Researcher: The target is an AlpA family phage regulatory protein from Enterobacterales.

Target sequence: MDIGFTLPEVGLIREKTVLQYIAPVSRSTLWNWRKQGKFPAPCKMGDNTNGYRAKDLREWLAGLEVSGA

Starting antibody Fv: VH: QVQLVQSGAEVKKPGSSVKVSCKASGGSFSTHNIHWVRQAPGQGLEWIGRINPVDGNTSYNQKFKGRATITADKSTSTAYMELSSLRSEDTAVYYCARATNTSPYYFAYWGQGTLVTVSS VL: QIQLTQSPSSLSASVGDRVTITCSASSSTYYAYWYQQKPGKAPKAWIYYTDELASGVPSRFSGSGSGTDYTLTISSLQPEDFATYYCQQLYLGIPTFGGGTKVEIK

Computed backbone of the complex, before any changes:
Amino acid sequence: MDIGFTLPEVGLIREKTVLQYIAPVSRSTLWNWRKQGKFPAPCKMGDNTNGYRAKDLREWLAGLEVSGA
Amino acid sequence: QVQLVQSGAEVKKPGSSVKVSCKASGGSFSTHNIHWVRQAPGQGLEWIGRINPVDGNTSYNQKFKGRATITADKSTSTAYMELSSLRSEDTAVYYCARATNTSPYYFAYWGQGTLVTVSS
Amino acid sequence: QIQLTQSPSSLSASVGDRVTITCSASSSTYYAYWYQQKPGKAPKAWIYYTDELASGVPSRFSGSGSGTDYTLTISSLQPEDFATYYCQQLYLGIPTFGGGTKVEIK
Repeated sequence: MDIGFTLPEVGLIREKTVLQYIAPVSRSTLWNWRKQGKFPAPCKMGDNTNGYRAKDLREWLAGLEVSGA
Repeated sequence: QVQLVQSGAEVKKPGSSVKVSCKASGGSFSTHNIHWVRQAPGQGLEWIGRINPVDGNTSYNQKFKGRATITADKSTSTAYMELSSLRSEDTAVYYCARATNTSPYYFAYWGQGTLVTVSS
Repeated sequence: QIQLTQSPSSLSASVGDRVTITCSASSSTYYAYWYQQKPGKAPKAWIYYTDELASGVPSRFSGSGSGTDYTLTISSLQPEDFATYYCQQLYLGIPTFGGGTKVEIK
């Protein structure tokens, strides 16, 4: 099963989707990045559910530097 | 309410260095990038660099690499920008600006500015 | 590092006029950010993520655009809108500012 993902321009993105397609790291790594100010803070989508603004994720991607630069 | 207070104006000779401070209050310091931006008289804004105060990670405009050094002291909630080998074209107002925890390149809060004058 | 071109560099308009300022980037970007600066003062955050108003910004201000071309619009110019407006864009971790647009009110 090969399902493509395109980051939408607006809306909220579930943490599972972020970990799978945007920032492919462990959940604990993402949590550490948030504590360190290296990843956007989430929005509360419901009880015990994190969501991320698509706009925040797009800025995060645009802020990534080229390795070795 | 976030406030950024910068050190006072400085007059420097060519070839010397200057270190400008930016003290933050009224919010969390360590989870927000601090940016430095300058504005020469009658000119526009120019980004110098930024620091993540948690881990000290920095990024610089290539124009200033080798001359600019940005640091932060979490215990005093203060960021610093040092510019070495000063020239007359470095005369400018130097601003610090603080980002948000969701948007590290949105300059939500600005210091009052520090005039640095470089003259012989 | 991208180059940004703001147009016009200055303008003069009457109270009540619709004013549009453009910001064009040499490479495609995700968002524009806008800052208002009055003489002798630090810049103030005005618009972020292209179209979201900073806290306290009047609703007569709006932003739009995508790709390389972005705009700031004032639907009905007021005397307090006299200022210089700077766009900022982010590309590969480097923010860049436009040259600014000075708005004068007749």

Modeller: All structures and binding outcomes here are computed estimates, presumably reasonable but not measured.

Researcher: Numbering runs sequentially along each chain. The first round is heavy S103Y with light Y31I. The serine hydrogen-bonds to target E59, while the tyrosine rests against target K55 and R58 and bonds to the K55 backbone. What happens?

Modeller: The variant is predicted to bind far worse, so the starting design remains the parent, the running best on which replacements are made. No reliable pose emerges. Losing either residue's contacts could be responsible.

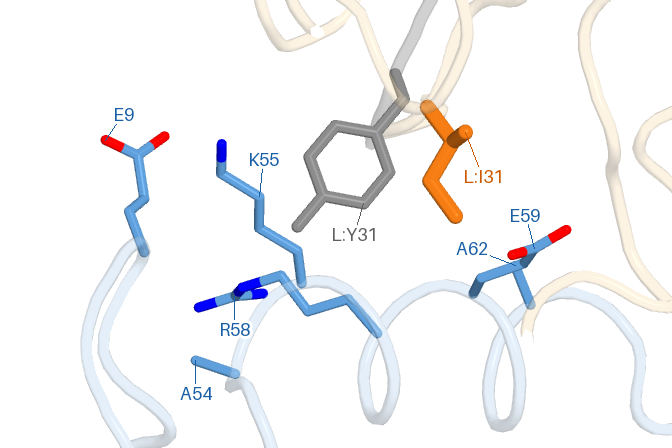
Light Y31I near target K55, R58 and E59, with the old side chain gray, the new one orange and target residues blue. In every panel, a dashed line is a polar contact in that particular model; some don't hold up in repeat predictions, and the text doesn't count them.

Researcher: What about heavy V54H? The valine, in CDR-H2, lies against target Q36.

Modeller: It ranks about the same, and the parent stays. Histidine also lies against target Q36, which suggests that this contact does not specifically need a small hydrophobic side chain.

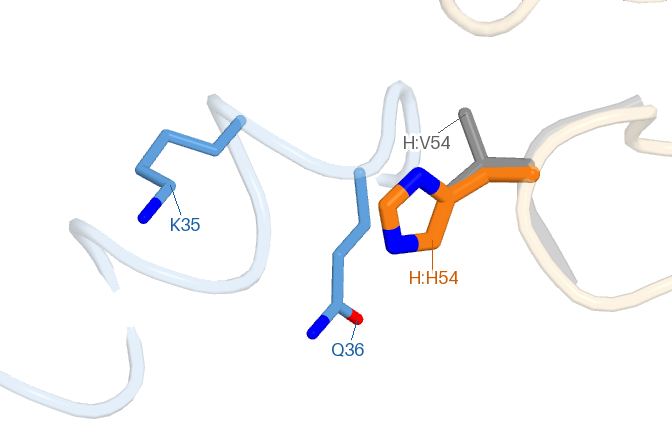
Heavy V54H beside target K35 and Q36.

Researcher: And heavy D55Y/T102H? The aspartate forms a salt bridge with target K38, and the threonine, in CDR-H3, grazes target P40, A41 and D56.

Modeller: The pair is expected to hurt and is dropped. Its placement on the target is uncertain. Tyrosine cannot replace the negative charge facing the lysine, a plausible cost, though the histidine may contribute.

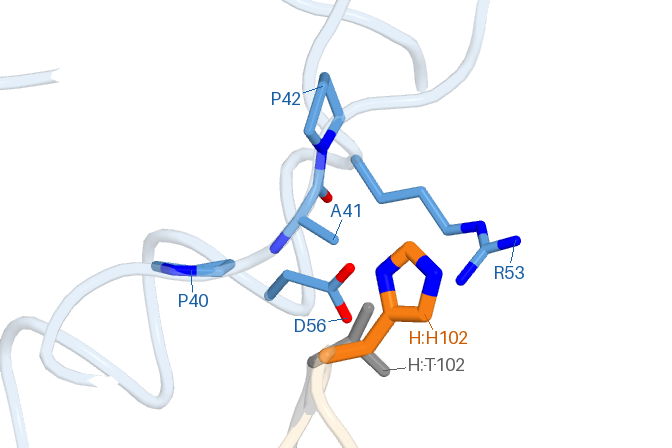
Heavy T102H near target P40, A41 and D56.

Researcher: Heavy D55W/S103I changes the partners of target K38 and E59 together. How does it fare?

Modeller: It ranks worse and is set aside, with no dependable pose to inspect. Two polar partners for charged target residues become hydrophobic, so either replacement could explain the decline.

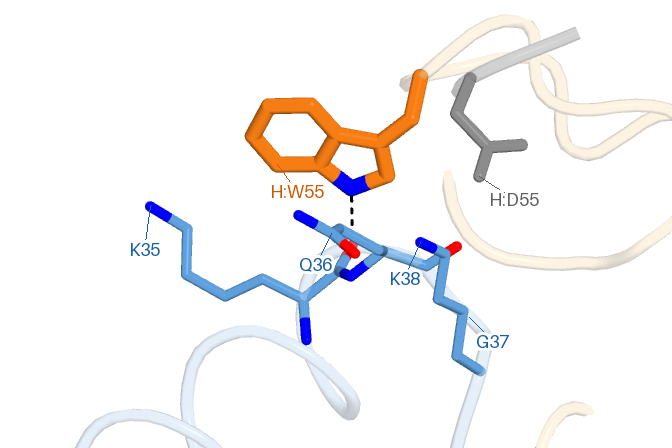
Heavy D55W near target Q36, G37 and K38.

Researcher: Next is heavy T102R with light L92R. The threonine only skims the target, and the leucine shares a backbone hydrogen bond with target A62.

Modeller: Together they are predicted to be harmless but no improvement, so neither is kept. Heavy R102 meets target A41 and forms a salt bridge with D56, but its closeness to the target's positive R53 may offset that. Light R92 touches target V66 and preserves the backbone bond.

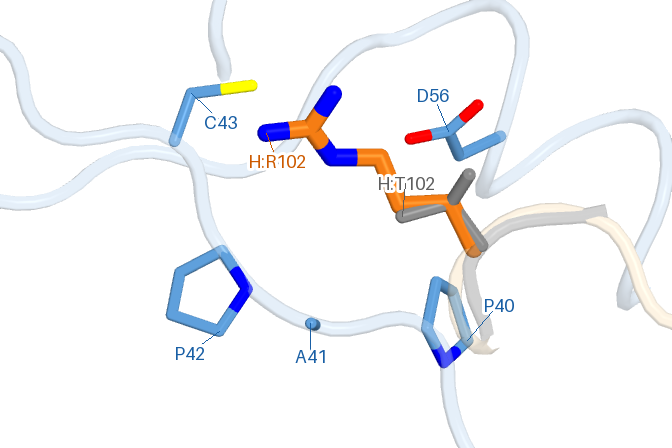
Heavy T102R near target P40, A41 and D56.

Researcher: What does heavy N52L do? This CDR-H2 asparagine hydrogen-bonds to the backbone of target Q36.

Modeller: It is predicted to bind better and becomes the parent. Leucine settles against target K38, probably using the hydrocarbon stretch of the lysine. Elsewhere, heavy T31 meets target Q36, heavy T102 meets target D56, and light L92 meets target V66. The added packing seems to outweigh the lost polar bonds, including the heavy R50 salt bridge to target E65 and the light Y31 bond to target K55.

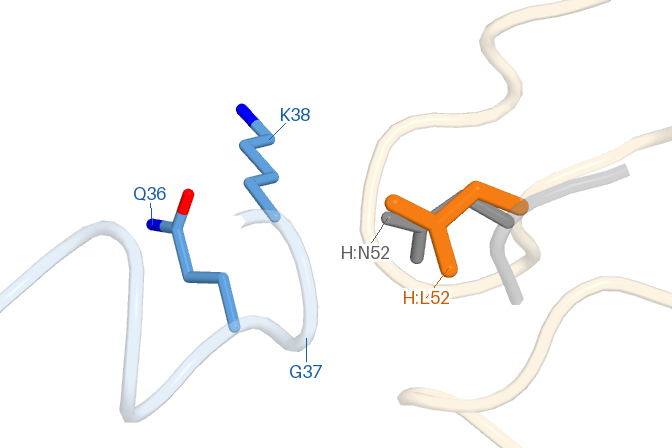
Heavy N52L beside target Q36, G37 and K38.

Researcher: Now heavy T102L with light Y31F. In this parent the threonine contacts target A41 and D56, and the tyrosine contacts target K55 and R58.

Modeller: The modelled interaction is about as strong as before, and the parent is retained. Leucine adds contact with target P40 and phenylalanine with target E59, without evident benefit. The tyrosine hydroxyl appears dispensable here.

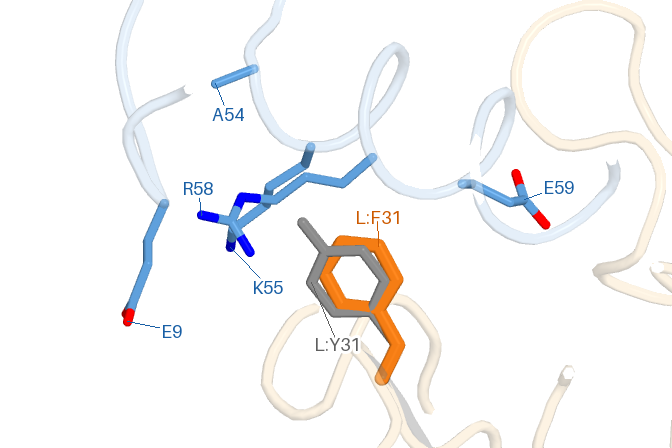
Light Y31F near target K55, R58 and E59.

Researcher: How about heavy A99G/Y105W, both in CDR-H3? The alanine has no lasting target contact. The tyrosine lies on target G63, and its backbone bonds to target E59.

Modeller: The modelled interaction gets far stronger, and both replacements enter the parent. Tryptophan covers target E59 and G63, although the backbone bond goes, as does the heavy S59 bond to target E65. The broader ring may suit the open surface at a glycine. Heavy G99 stays out of regular contact but could alter the loop's shape, so neither replacement gets sole credit.

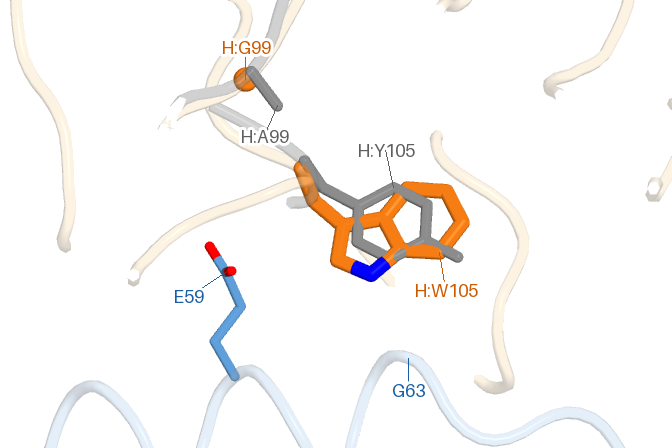
Heavy A99G/Y105W with target E59 and G63.

Researcher: Consider heavy D55P with light L90F. The aspartate pairs with target K38, and the leucine, in CDR-L3, sits against target A62 and G63.

Modeller: This is predicted to be very harmful and is discarded. The pose is too uncertain to give contacts. Proline removes the charge and constrains the backbone, while phenylalanine may be too bulky against the target helix.

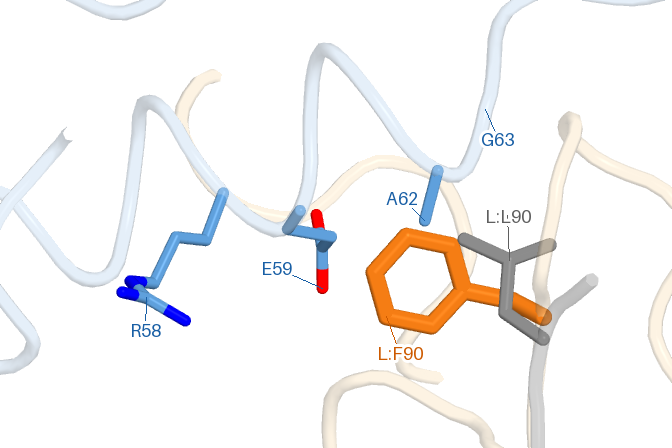
Light L90F laid onto the parent's pose, near target E59, A62 and G63.

Researcher: What of heavy N101V/W105N? The asparagine brushes target F39, P40 and A41, and the tryptophan covers target E59 and G63.

Modeller: It ranks far worse, so the parent stands. Both new side chains make only glancing contact, and heavy S103 loses its bond to target E59. Hydrogen bonds gained with target L64 and E65 do not rescue it. Losing the large ring is the likeliest cause, though the valine is not tested separately.

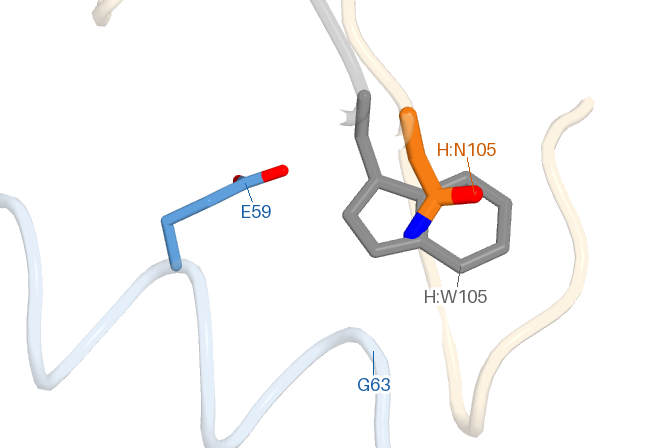
Heavy W105N beside target E59 and G63.

Researcher: And light Y31F/L90I? The tyrosine leans on target K55 and R58, the leucine on target A62 and G63.

Modeller: Predicted binding is essentially unchanged, and the pair is not adopted. Isoleucine keeps the leucine's contacts, and phenylalanine again adds target E59. Heavy N101 gains a backbone bond with target A41, while heavy S103 loses its bond to target E59. Similar size and chemistry probably make both replacements tolerable.

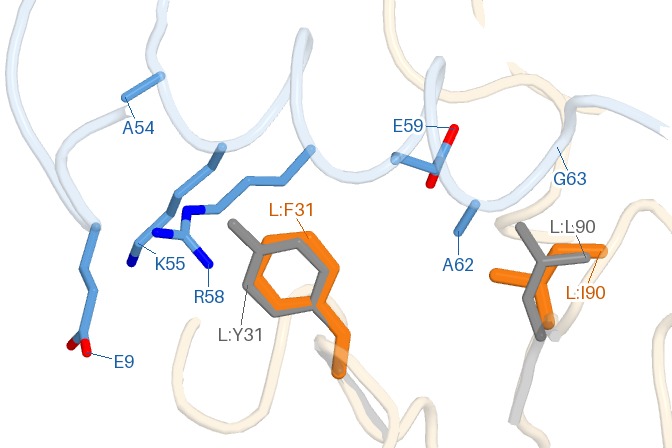
Light Y31F/L90I near target K55, R58, E59, A62 and G63.

Researcher: Light D51K reverses a charge in CDR-L2, where the aspartate forms a salt bridge with target K55. What follows?

Modeller: It is expected neither to help nor to hurt, and the aspartate stays. The new lysine has no persistent target contact. The bridge may be expendable because light E52 also pairs with target K55.

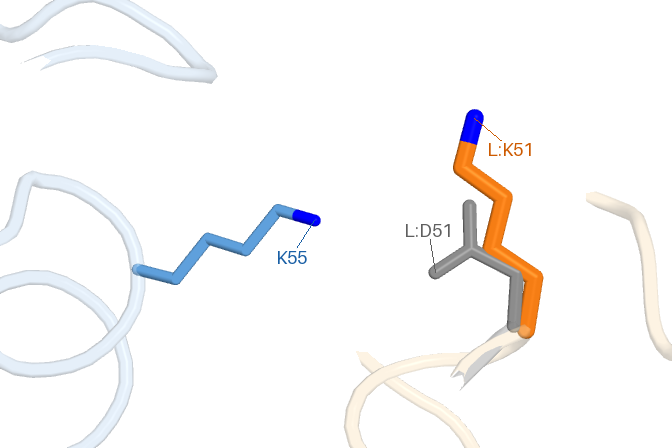
Light D51K with target K55.

Researcher: Next comes heavy T102N with light Y30A. The threonine now rests on target D56, and the tyrosine, in CDR-L1, on target R58 and A62.

Modeller: The pair is predicted to be helpful and is carried forward. Asparagine fits against target P40, A41 and D56, hydrogen-bonding to D56 and the A41 backbone. Alanine retains only the target R58 contact, and light Y31 reaches target E59. A neutral amide plausibly suits this polar patch, but trimming the tyrosine may also matter.

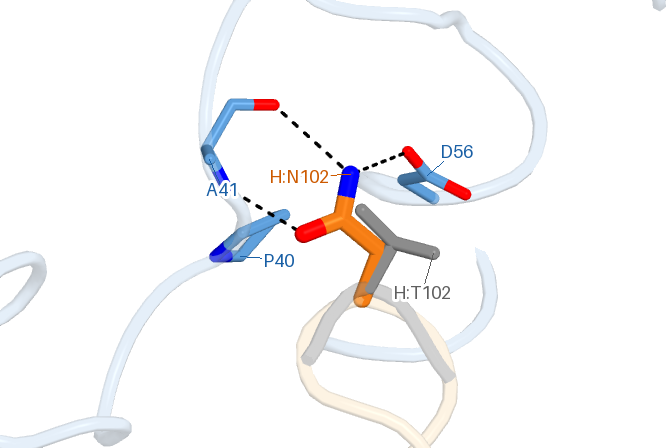
Heavy T102N beside target P40, A41 and D56.

Researcher: What about heavy N102R with light L90S? The asparagine bonds to target A41 and D56, and the leucine lies over target A62 and G63.

Modeller: The modelled interaction gets far weaker, and neither is kept. Arginine forms a salt bridge with target D56 but gives up the asparagine's hold on target P40 and A41. Serine hardly reaches target G63. Heavy W105 also leaves that glycine, and light G93 loses its backbone bond with target A62. Arginine is tolerated in the earlier pairing, which casts suspicion on the serine, but here it displaces a better-connected residue.

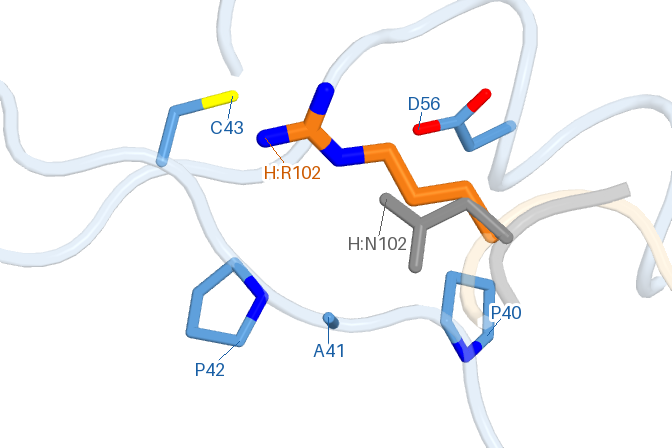
Heavy N102R near target P40, A41 and D56.

Researcher: And heavy P104H with light L90K? The proline just grazes target E59, while the leucine contacts target A62 and G63.

Modeller: That variant is predicted to bind far worse and is dropped. Histidine bonds to the backbone of target G37 and lysine to that of target E59, while light L92 loses target V66. These contacts do not readily explain so large a decline. A charge in the leucine's place or a loop freed of its proline might.

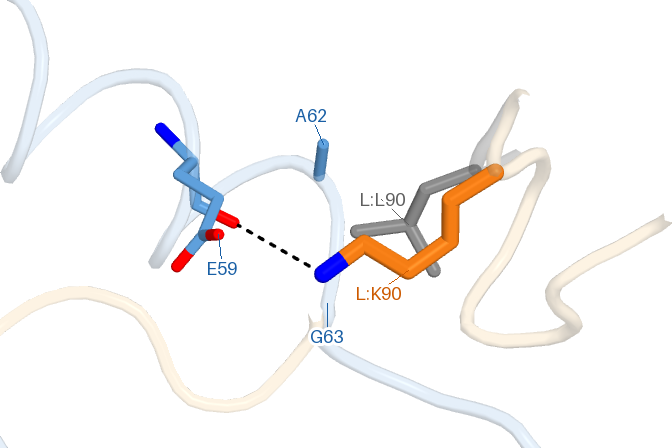
Light L90K near target E59, A62 and G63.

Researcher: How does heavy P104L fare alone, replacing that proline at the edge of target E59?

Modeller: It ranks worse, so proline stays. The backbones of heavy L104 and W105 now bond to target E59, but heavy N102 loses its contact with target P40 and its bond to target A41. Proline may hold CDR-H3 in a shape that serves its neighbours.

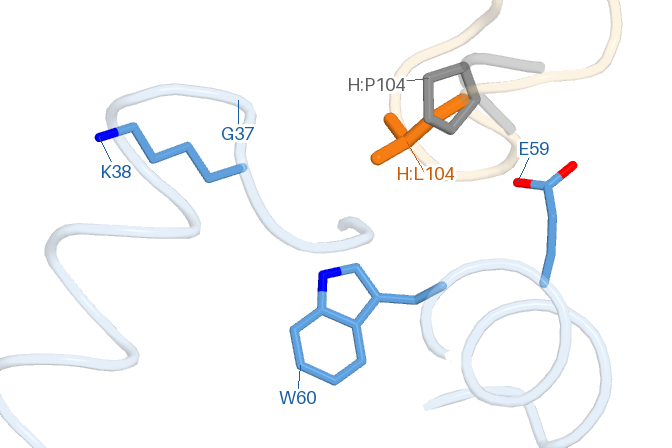
Heavy P104L near target G37, K38, E59 and W60.

Researcher: What happens with heavy S103E, at the serine that hydrogen-bonds to target E59?

Modeller: It is expected to hurt greatly and is rejected. No trustworthy pose results, but a longer, negative side chain would probably crowd and repel target E59. The declines in pairs containing tyrosine or isoleucine here also fit a preference for a small hydrogen-bond donor.

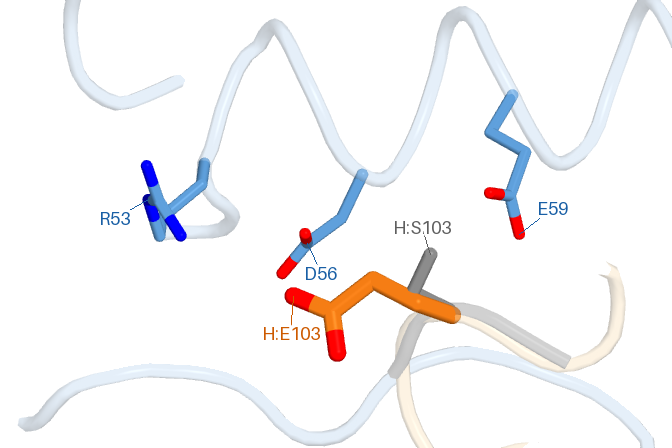
Heavy S103E laid onto the parent's pose, near target R53, D56 and E59.

Researcher: And light Y31L/L92G? In this parent the tyrosine contacts target K55, R58 and E59 and again bonds to the K55 backbone. The leucine touches target V66 and shares a backbone bond with target A62.

Modeller: It ranks about level with the parent, which stays. Light L31 keeps target R58 and E59 but loses K55, and light G92 keeps the backbone bond but loses target V66. New backbone bonds, from light Y49 to target K55 and from light G93 to target L64, may compensate.

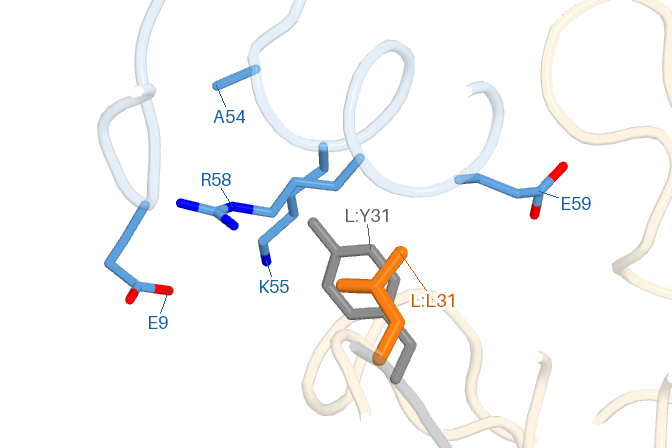
Light Y31L near target K55, R58 and E59.

Researcher: Which design ranks best overall?

Modeller: The one carrying heavy N52L/A99G/T102N/Y105W and light Y30A. It is predicted to bind far better than the start, and its interface is modelled with confidence.

Its sequence: VH: QVQLVQSGAEVKKPGSSVKVSCKASGGSFSTHNIHWVRQAPGQGLEWIGRILPVDGNTSYNQKFKGRATITADKSTSTAYMELSSLRSEDTAVYYCARGTNNSPWYFAYWGQGTLVTVSS VL: QIQLTQSPSSLSASVGDRVTITCSASSSTAYAYWYQQKPGKAPKAWIYYTDELASGVPSRFSGSGSGTDYTLTISSLQPEDFATYYCQQLYLGIPTFGGGTKVEIK

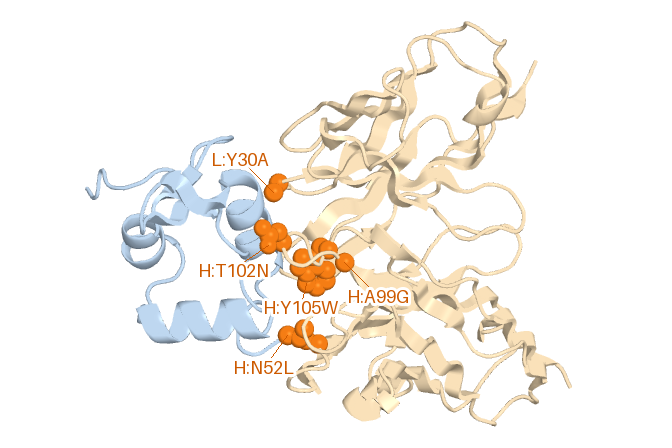
The whole final complex, with the target pale blue, the binder pale orange and side chains that differ from the start as orange spheres.

Researcher: What does this target want from a binder?

Modeller: The predictions favor an interface centred on target E59, A62 and G63. That means a large aromatic at heavy 105, a small hydrogen-bond donor at heavy 103 and a branched hydrophobic residue, leucine or isoleucine, at light 90. Proline is preferred at heavy 104, and a neutral amide at heavy 102 appears to suit target A41 and D56. At target K38, the predictions favor leucine at heavy 52 for packing and aspartate at heavy 55 for charge.

Light Y33, Y49 and E52 supply polar partners for target E59, D56, K55 and R53, although no round tests them. Light 92 and 93 hold target A62 through their backbones. Heavy 54 and light 51 and 92 allow some variation, and light 31 tolerates phenylalanine or leucine.

The predictions argue against bulk or negative charge at heavy 103, shrinking heavy 105, and removing heavy P104 or D55. Aromatic, small polar and charged residues at light 90 also look unfavorable. Many of these preferences come from paired replacements and remain inferences. An extra hydrogen bond or salt bridge does not by itself improve predicted binding, particularly when the surrounding packing is disturbed.